Engineer: One lysine on the target, a DUF2218 domain-containing protein from Vibrio, meets a tryptophan, an aspartate and the backbone of the starting nanobody.

Target: MIKLWANVETAKAEKYQTVMTRHFQRKVEVIWNENEACVYFPTGIGYLTVTDNLLQIRCESETEEKLKIVQSVLESHFHQFTHRENLALEWHTLK

Starting nanobody: QVQLVESGGGLVQAGGSLRLSCAASGFSIEWYPMYWYRQAPGKEREWVAAIDDDGDDTEYADSVKGRFTISRDNAKNTVYLQMNSLKPEDTAVYYCYVYKLEDYWGQGTQVTVSA

The two are predicted to dock like this:
């Protein structure tokens, strides 16, 4: 598994998690575990975790190509829902 | 490679209609929100319309609300902008746009609305 993560600090962290999760749940399986939503895309898994004013977005997949698809889908929707705040995701590789 | 190709622009009289198309290649639009922007001469590029990835949610700039309709056909990998009741103020180059880790813009299609 190849993994990426990005953190963003915003007072609206819980709102953005909720809006993104509800949107994806219309198309794919979403599983909640306390403060984390797990989104099962065809190309890999996305994770949205909120702690206070911190939203952490993670994704993982079997190949770099599929990972970029999951990453770009997550970021595309983050961009859509947060455009009024002009927030940006900075992605980091895990391992 | 990600490419967006707009078509359907042209010259039309005020009150007329045009339908723009944006053909996407290099990715499937099914999972991505899609957008139309426009830029008139001497002005900054401005947002016109947005459509969610499944087509259920649409949003419009106040200046076009009620006159323009954004739609998508994911099977054809194409986004549309139906422009009705056109005004001279709608004269601009219209751009298709998607955000996929970075900005992707089409080449634009010219729309000219004469009085």
């Amino acid at each position: 598994m190849i993994k990426l993560w990005a953190n963003v600090e915003t007072a609206k962290a819980e709102k953005y998690q909720t809006v993104m999760t509800r949107h994806f749940q219309r198309k794919v399986e979403v599983i909640w575990n306390e403060n984390e939503a797990c989104v099962y895309f065809p190309t890999g898994i996305g994770y949205l975790t909120v702690t206070d004013n911190l939203l952490q977005i993670r994704c993982e997949s079997e190949t770099e190509e599929k990972l970029k698809i999951v990453q770009s889908v997550l970021e595309s929707h983050f961009h859509q829902f947060t455009h009024r705040e002009n927030l940006a995701l900075e992605w980091h590789t895990l391992k | 490679q990600v490419q967006l190709v707009e078509s359907g622009g042209g010259l039309v009289q005020a009150g007329g209609s045009l339908r723009l198309s944006c053909a996407a290649s290099g990715f499937s639009i099914e999972w991505y929100p899609m957008y139309w922007y426009r830029q008139a001469p001497g002005k900054e590029r401005e947002w016109v319309a947005a459509i969610d990835d499944d087509g259920d949610d649409t949003e419009y700039a106040d200046s076009v609300k009620g006159r323009f309709t954004i739609s998508r056909d994911n099977a054809k990998n194409t986004v549309y902008l139906q422009m009705n009741s056109l005004k001279p103020e709608d004269t601009a180059v219209y751009y298709c746009y998607v955000y996929k880790l970075e900005d992707y813009w089409g080449q634009g299609t010219q729309v000219t609305v004469s009085a």

Analyst: That is the target's K27, part of a mostly helical site. Numbering runs sequentially along each chain, including the nanobody. Every structure and binding effect here is predicted, and none is measured.

Engineer: The binder's Y32, in CDR1, hydrogen-bonds to the target's S72 and rests against S72, V73 and S76. Does Y to R at position 32 weaken the interaction?

Analyst: Yes, it is predicted to weaken it greatly. The mutant has no reliable placement on the target. A flexible, charged side chain probably suits this uncharged patch less than a flat ring.

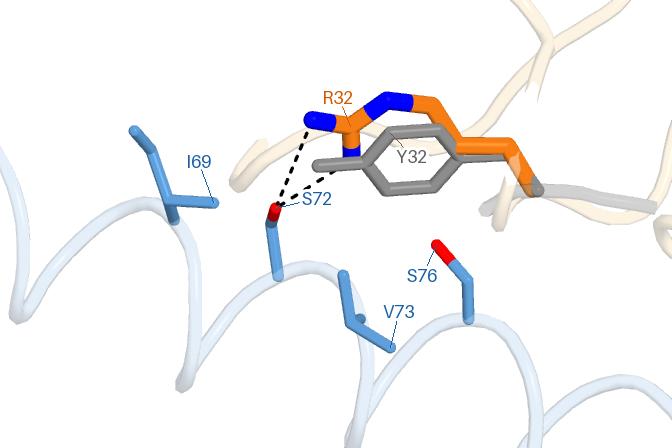
Y to R at position 32 near the target's S72, V73 and S76, with the old side chain gray, the new one orange and target residues blue. Here and below, any dashes link polar atoms that lie close in one sampled model; the discussion ignores those that don't recur across predictions.

Engineer: D57, in CDR2, forms a salt bridge with the target's R26. Is binding worse or better with D to N at position 57?

Analyst: Neither; predicted binding is about the same. Asparagine holds no lasting contact, so the bridge seems dispensable, perhaps because the binder's D54 also pairs with R26. The parent sequence stays.

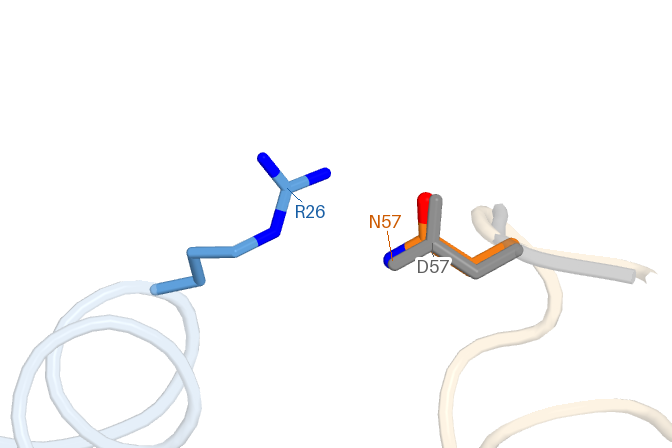
D to N at position 57, with the target's R26.

Engineer: Back to Y32, against the target's S72, V73 and S76. I'm worried Y to N at position 32 might wreck binding. Should I be?

Analyst: Yes, binding is predicted to worsen sharply, and the docking is again uncertain. Asparagine can hydrogen-bond but is much shorter. Together with the arginine result, that suggests the ring's shape and coverage matter.

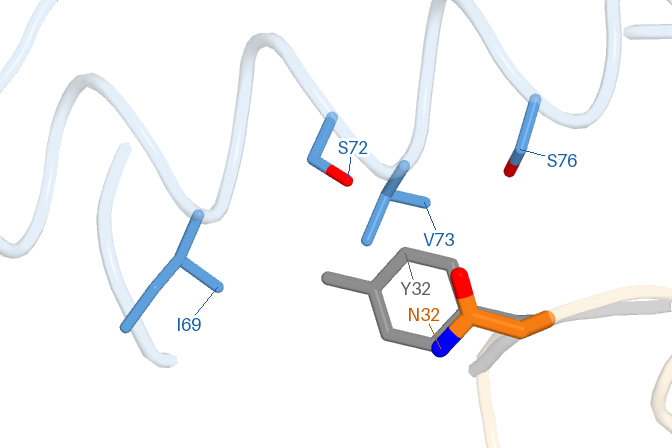
Y to N at position 32, with the target's S72, V73 and S76.

Engineer: D52 touches the target's H23. In CDR3, Y99 hydrogen-bonds to E75, lies against E75 and H79, and bonds to S76 through backbone, while K100 grazes S72. Do D to Y at position 52, Y to V at 99 and K to S at 100 push affinity up or down?

Analyst: Far down, in the prediction, with no dependable binding geometry. Losing the Y99 ring is a plausible cause, but the substitutions cannot be separated here.

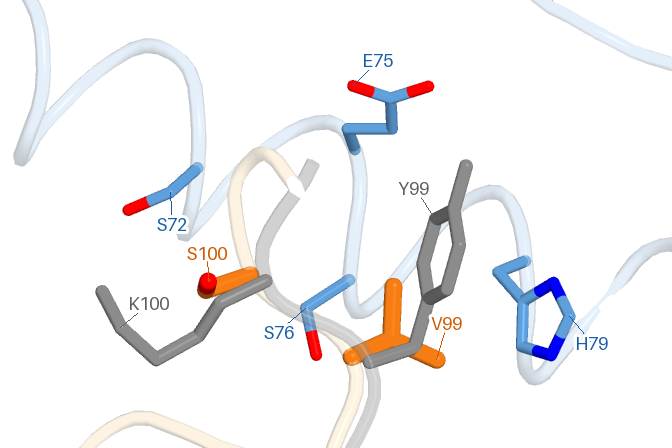
Y to V at position 99 and K to S at 100, laid onto the earlier design's pose, with the target's S72, E75, S76 and H79.

Engineer: P33, in CDR1, sits against the target's H77 and Q80. Rate P to F at position 33 as positive, negative or null for affinity.

Analyst: Null, most likely, by the prediction. Phenylalanine keeps those contacts and reaches H23 and F81. The binder's Y35 gains a hydrogen bond to Q80, and its D54 a salt bridge with K27. The contacts don't explain why this brings no benefit, and proline stays.

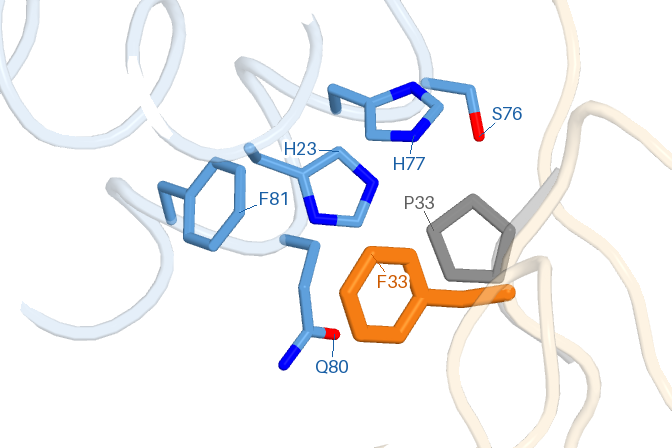
P to F at position 33, with the target's H23, H77, Q80 and F81.

Engineer: E30 makes a backbone hydrogen bond to the target's K27. D53 forms a salt bridge with K27 and hydrogen-bonds to H23 and H77. L101 lies on Q71, S72 and E75. Do E to Y at position 30, D to E at 53 and L to I at 101 improve complementarity?

Analyst: No, predicted binding is much worse, and the complex is poorly defined. Glutamate keeps the charge but may be too long for D53's network, though either other substitution could be responsible.

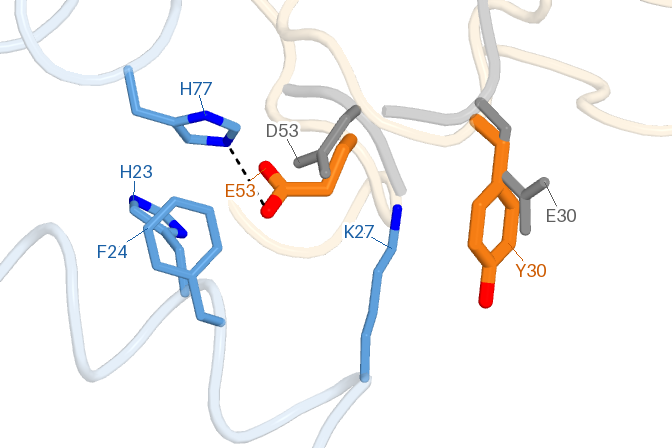
D to E at position 53 and E to Y at 30, with the target's H23, K27 and H77.

Engineer: Take D53 alone, with its bonds to the target's H23, K27 and H77. Does D to T at position 53 weaken the interaction?

Analyst: Yes, severely in the prediction, leaving no trustworthy arrangement. Threonine has no charge to offer the lysine, and its single hydroxyl probably cannot replace a carboxylate between the histidines.

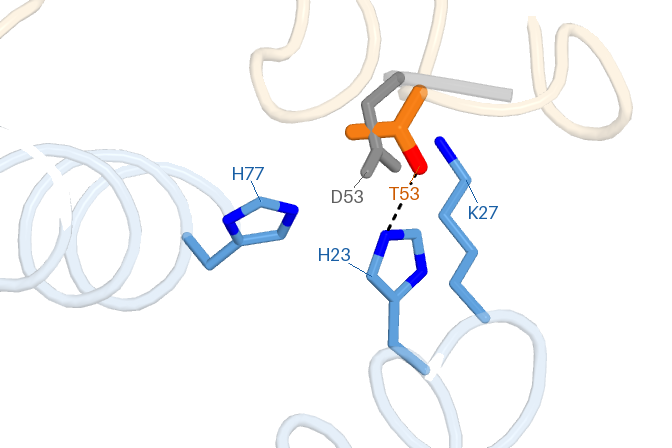
D to T at position 53, with the target's H23, K27 and H77.

Engineer: W31, in CDR1, covers the target's K27, V28, F41, P42 and V73. P33 touches H77 and Q80, and K100 brushes S72. Is binding worse or better with W to D at position 31, P to F at 33 and K to Y at 100?

Analyst: Much worse, as modelled, with no settled placement. F33 was tolerated alone, so suspicion falls on the others, especially a small charged aspartate facing a largely hydrophobic patch.

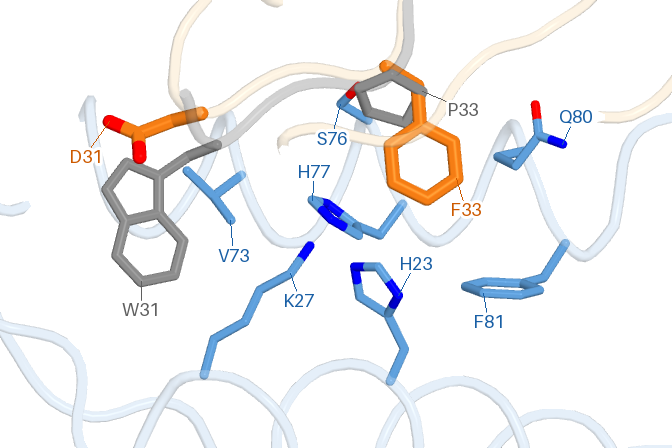
W to D at position 31 and P to F at 33, with target residues including K27, V73, H77 and Q80.

Engineer: Y99 hydrogen-bonds to the target's E75 and leans on E75 and H79. Should I worry about Y to W at position 99?

Analyst: Yes, binding is predicted to worsen. Tryptophan keeps the packing and the backbone bond to S76, but the hydrogen bond to E75 disappears. The tyrosine hydroxyl probably supplies something extra ring area cannot.

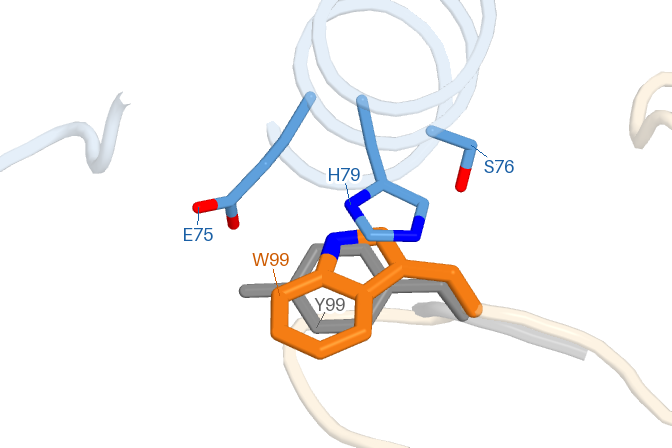
Y to W at position 99, with the target's E75, S76 and H79.

Engineer: K100 only skims the target's S72. I'd welcome your opinion on whether K to M at position 100 pushes affinity up or down.

Analyst: Up, in the prediction, and this mutant becomes the parent sequence. Methionine touches S72 just as lightly, so contacts don't explain the gain. An uncharged side chain may be easier to accommodate at the interface edge.

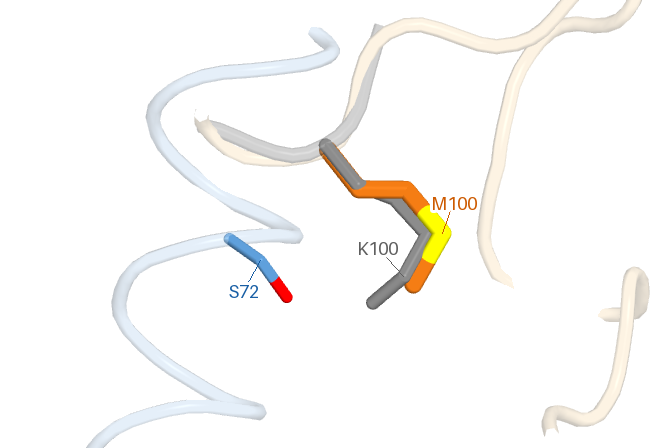
K to M at position 100, with the target's S72.

Engineer: With M100 in place, P33 still meets the target's H77 and Q80. How do you rate P to I at position 33?

Analyst: Negative, most likely; predicted binding drops. Isoleucine touches the same residues, the binder's Y35 gains packing and a hydrogen bond with Q80, and its D53 settles against K27. None of that accounts for the loss. Proline stays.

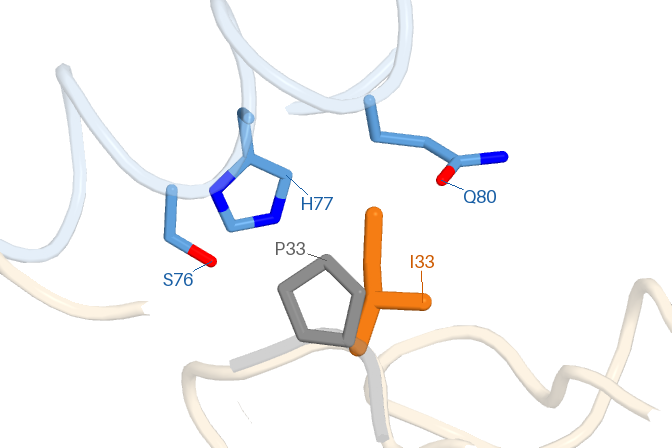
P to I at position 33, with the target's S76, H77 and Q80.

Engineer: D52 now pairs with the target's R26 besides touching H23. D53 engages H23, K27 and H77, and L101 lies on Q71, S72 and E75. Do D to G at position 52, D to T at 53 and L to Y at 101 improve complementarity?

Analyst: No, modelled binding falls steeply, and the binder's position is unresolved. T53 was very damaging alone and could explain this, so we learn little about the other substitutions.

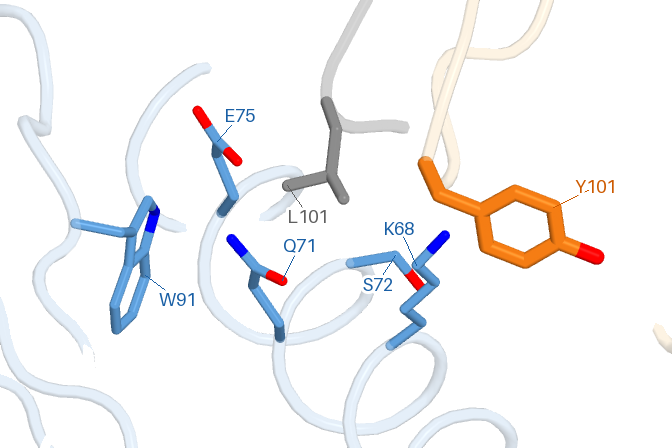
L to Y at position 101, with target residues including Q71, S72 and E75.

Engineer: D52 and D54 both form salt bridges with the target's R26, and D52 also touches H23. D103, in CDR3, has no stable contact. Do D to Y at position 52, D to A at 54 and D to P at 103 weaken the interaction?

Analyst: No, it is predicted to tighten, and all three enter the parent sequence. Y52 reaches Q80, A54 nestles against R26 and K27, and P103 stays clear. The binder's D53 adds a backbone bond to K27 and packing with H77, and M100 moves onto S72, while W31 loses V73. Trading crowded negative charges for packing may help, but no single substitution can take the credit.

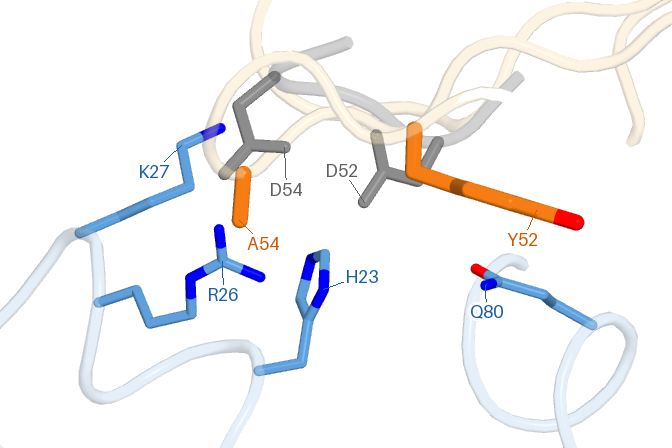
D to A at position 54 and D to Y at 52, with the target's H23, R26, K27 and Q80.

Engineer: In this parent sequence, P33 still rests on the target's H77 and Q80. Is binding worse or better with P to I at position 33?

Analyst: Better, in the prediction, so I33 is carried forward. It keeps those contacts, and the binder's Y35 again engages Q80. D53 loses its packing with H77, but Y52 now reaches H23. Since this substitution hurt earlier, its value seems to depend on the surrounding sequence, possibly on Y52.

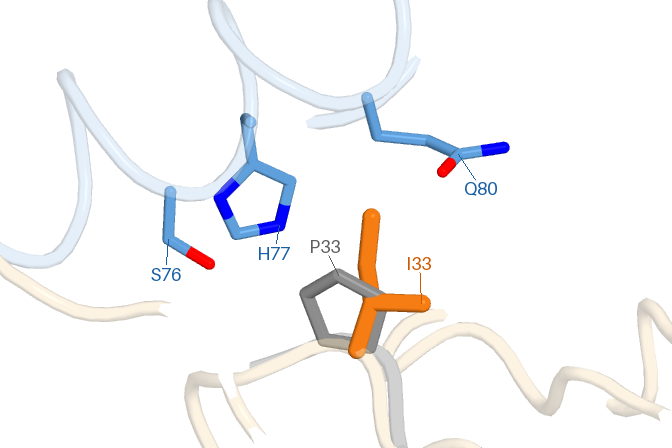
P to I at position 33, with the target's S76, H77 and Q80.

Engineer: I33 touches the target's H77 and Q80. Y52 lies against H23, Q80 and F81 and hydrogen-bonds to Q80, while Y97 grazes H79. Might I to R at position 33, Y to T at 52 and Y to V at 97 wreck binding?

Analyst: Yes, it is predicted to worsen greatly. R33 only brushes S76 and Q80, T52 keeps just its packing with Q80, and V97 makes no lasting contact. The binder's Y35 loses Q80 and Y32 loses S76, though D53 regains packing with H77. The cluster around Q80 seems to unravel, with the blame impossible to divide.

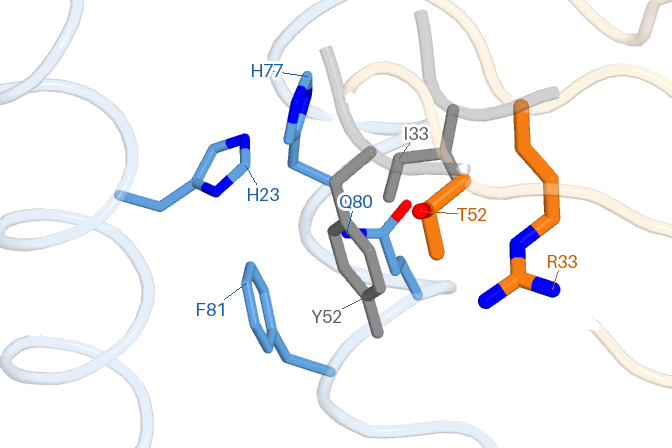
Y to T at position 52 and I to R at 33, with the target's H23, H77, Q80 and F81.

Engineer: Y52 spans the target's H23, Q80 and F81, Y99 holds E75, S76 and H79, and M100 lightly touches S72, E75 and S76. Which way do Y to E at position 52, Y to S at 99 and M to T at 100 push affinity?

Analyst: Down a long way, as computed. E52 touches only H23, S99 keeps only the backbone bond to S76, and T100 stays marginal. The binder's A54 gains a backbone bond to R26, which probably cannot offset losing both rings.

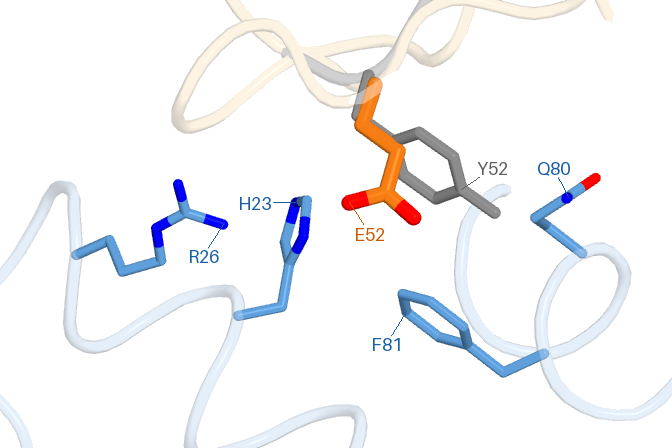
Y to E at position 52, with the target's H23, R26, Q80 and F81.

Engineer: E59, in CDR2, makes glancing contact with the target's Q80. Rate E to R at position 59.

Analyst: Null, most likely, for predicted affinity. Arginine finds no steady partner, so this position seems too peripheral for the charge reversal to matter. The parent sequence stays.

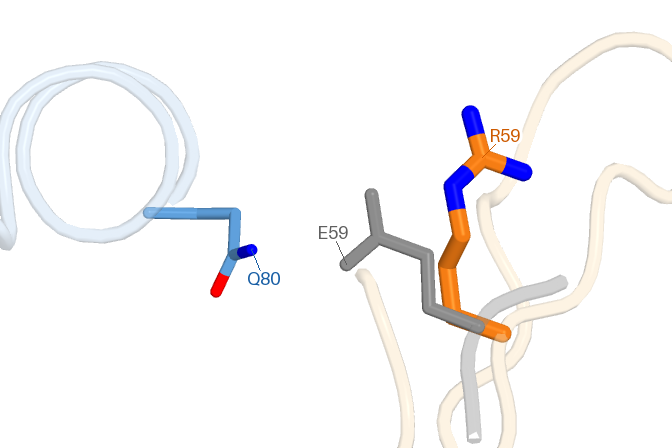
E to R at position 59, with the target's Q80.

Engineer: Which design comes out best overall?

Analyst: The one carrying I33, Y52, A54, M100 and P103. Its predicted binding is far better than the starting design's, and its interface is modelled with confidence.

Final nanobody: QVQLVESGGGLVQAGGSLRLSCAASGFSIEWYIMYWYRQAPGKEREWVAAIYDAGDDTEYADSVKGRFTISRDNAKNTVYLQMNSLKPEDTAVYYCYVYMLEPYWGQGTQVTVSA

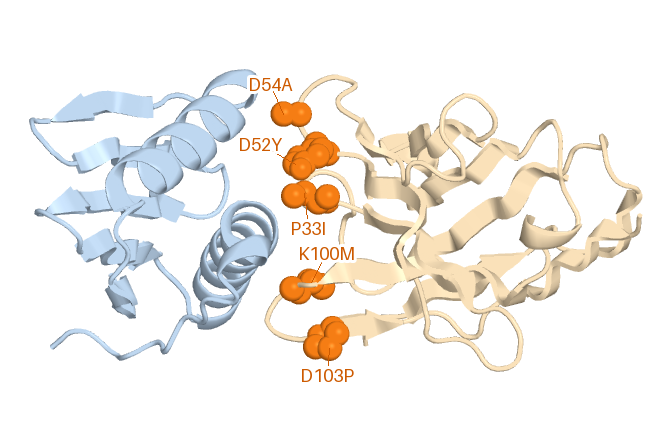
The final complex, with the target pale blue, the binder pale orange and side chains that differ from the start as orange spheres.

Engineer: So what does this target want from a binder?

Analyst: The predictions favor aspartate at binder position 53, among the target's H23, K27 and H77, and tyrosines at 32, against S72, V73 and S76, and at 99, bonding to E75. Single substitutions support each of these. W31 on the hydrophobic patch and L101 along the helix also look worth keeping, though neither was changed alone.

Around the target's Q80, the predictions favor the binder's Y52, Y35 and I33 together, with isoleucine helping only once Y52, A54 and P103 are present. They prefer methionine to lysine at 100, while charge at 57 and 59 seems to matter little. Avoid replacing the interface rings with small or charged side chains, removing the carboxylate at 53, or assuming that more contacts mean tighter predicted binding.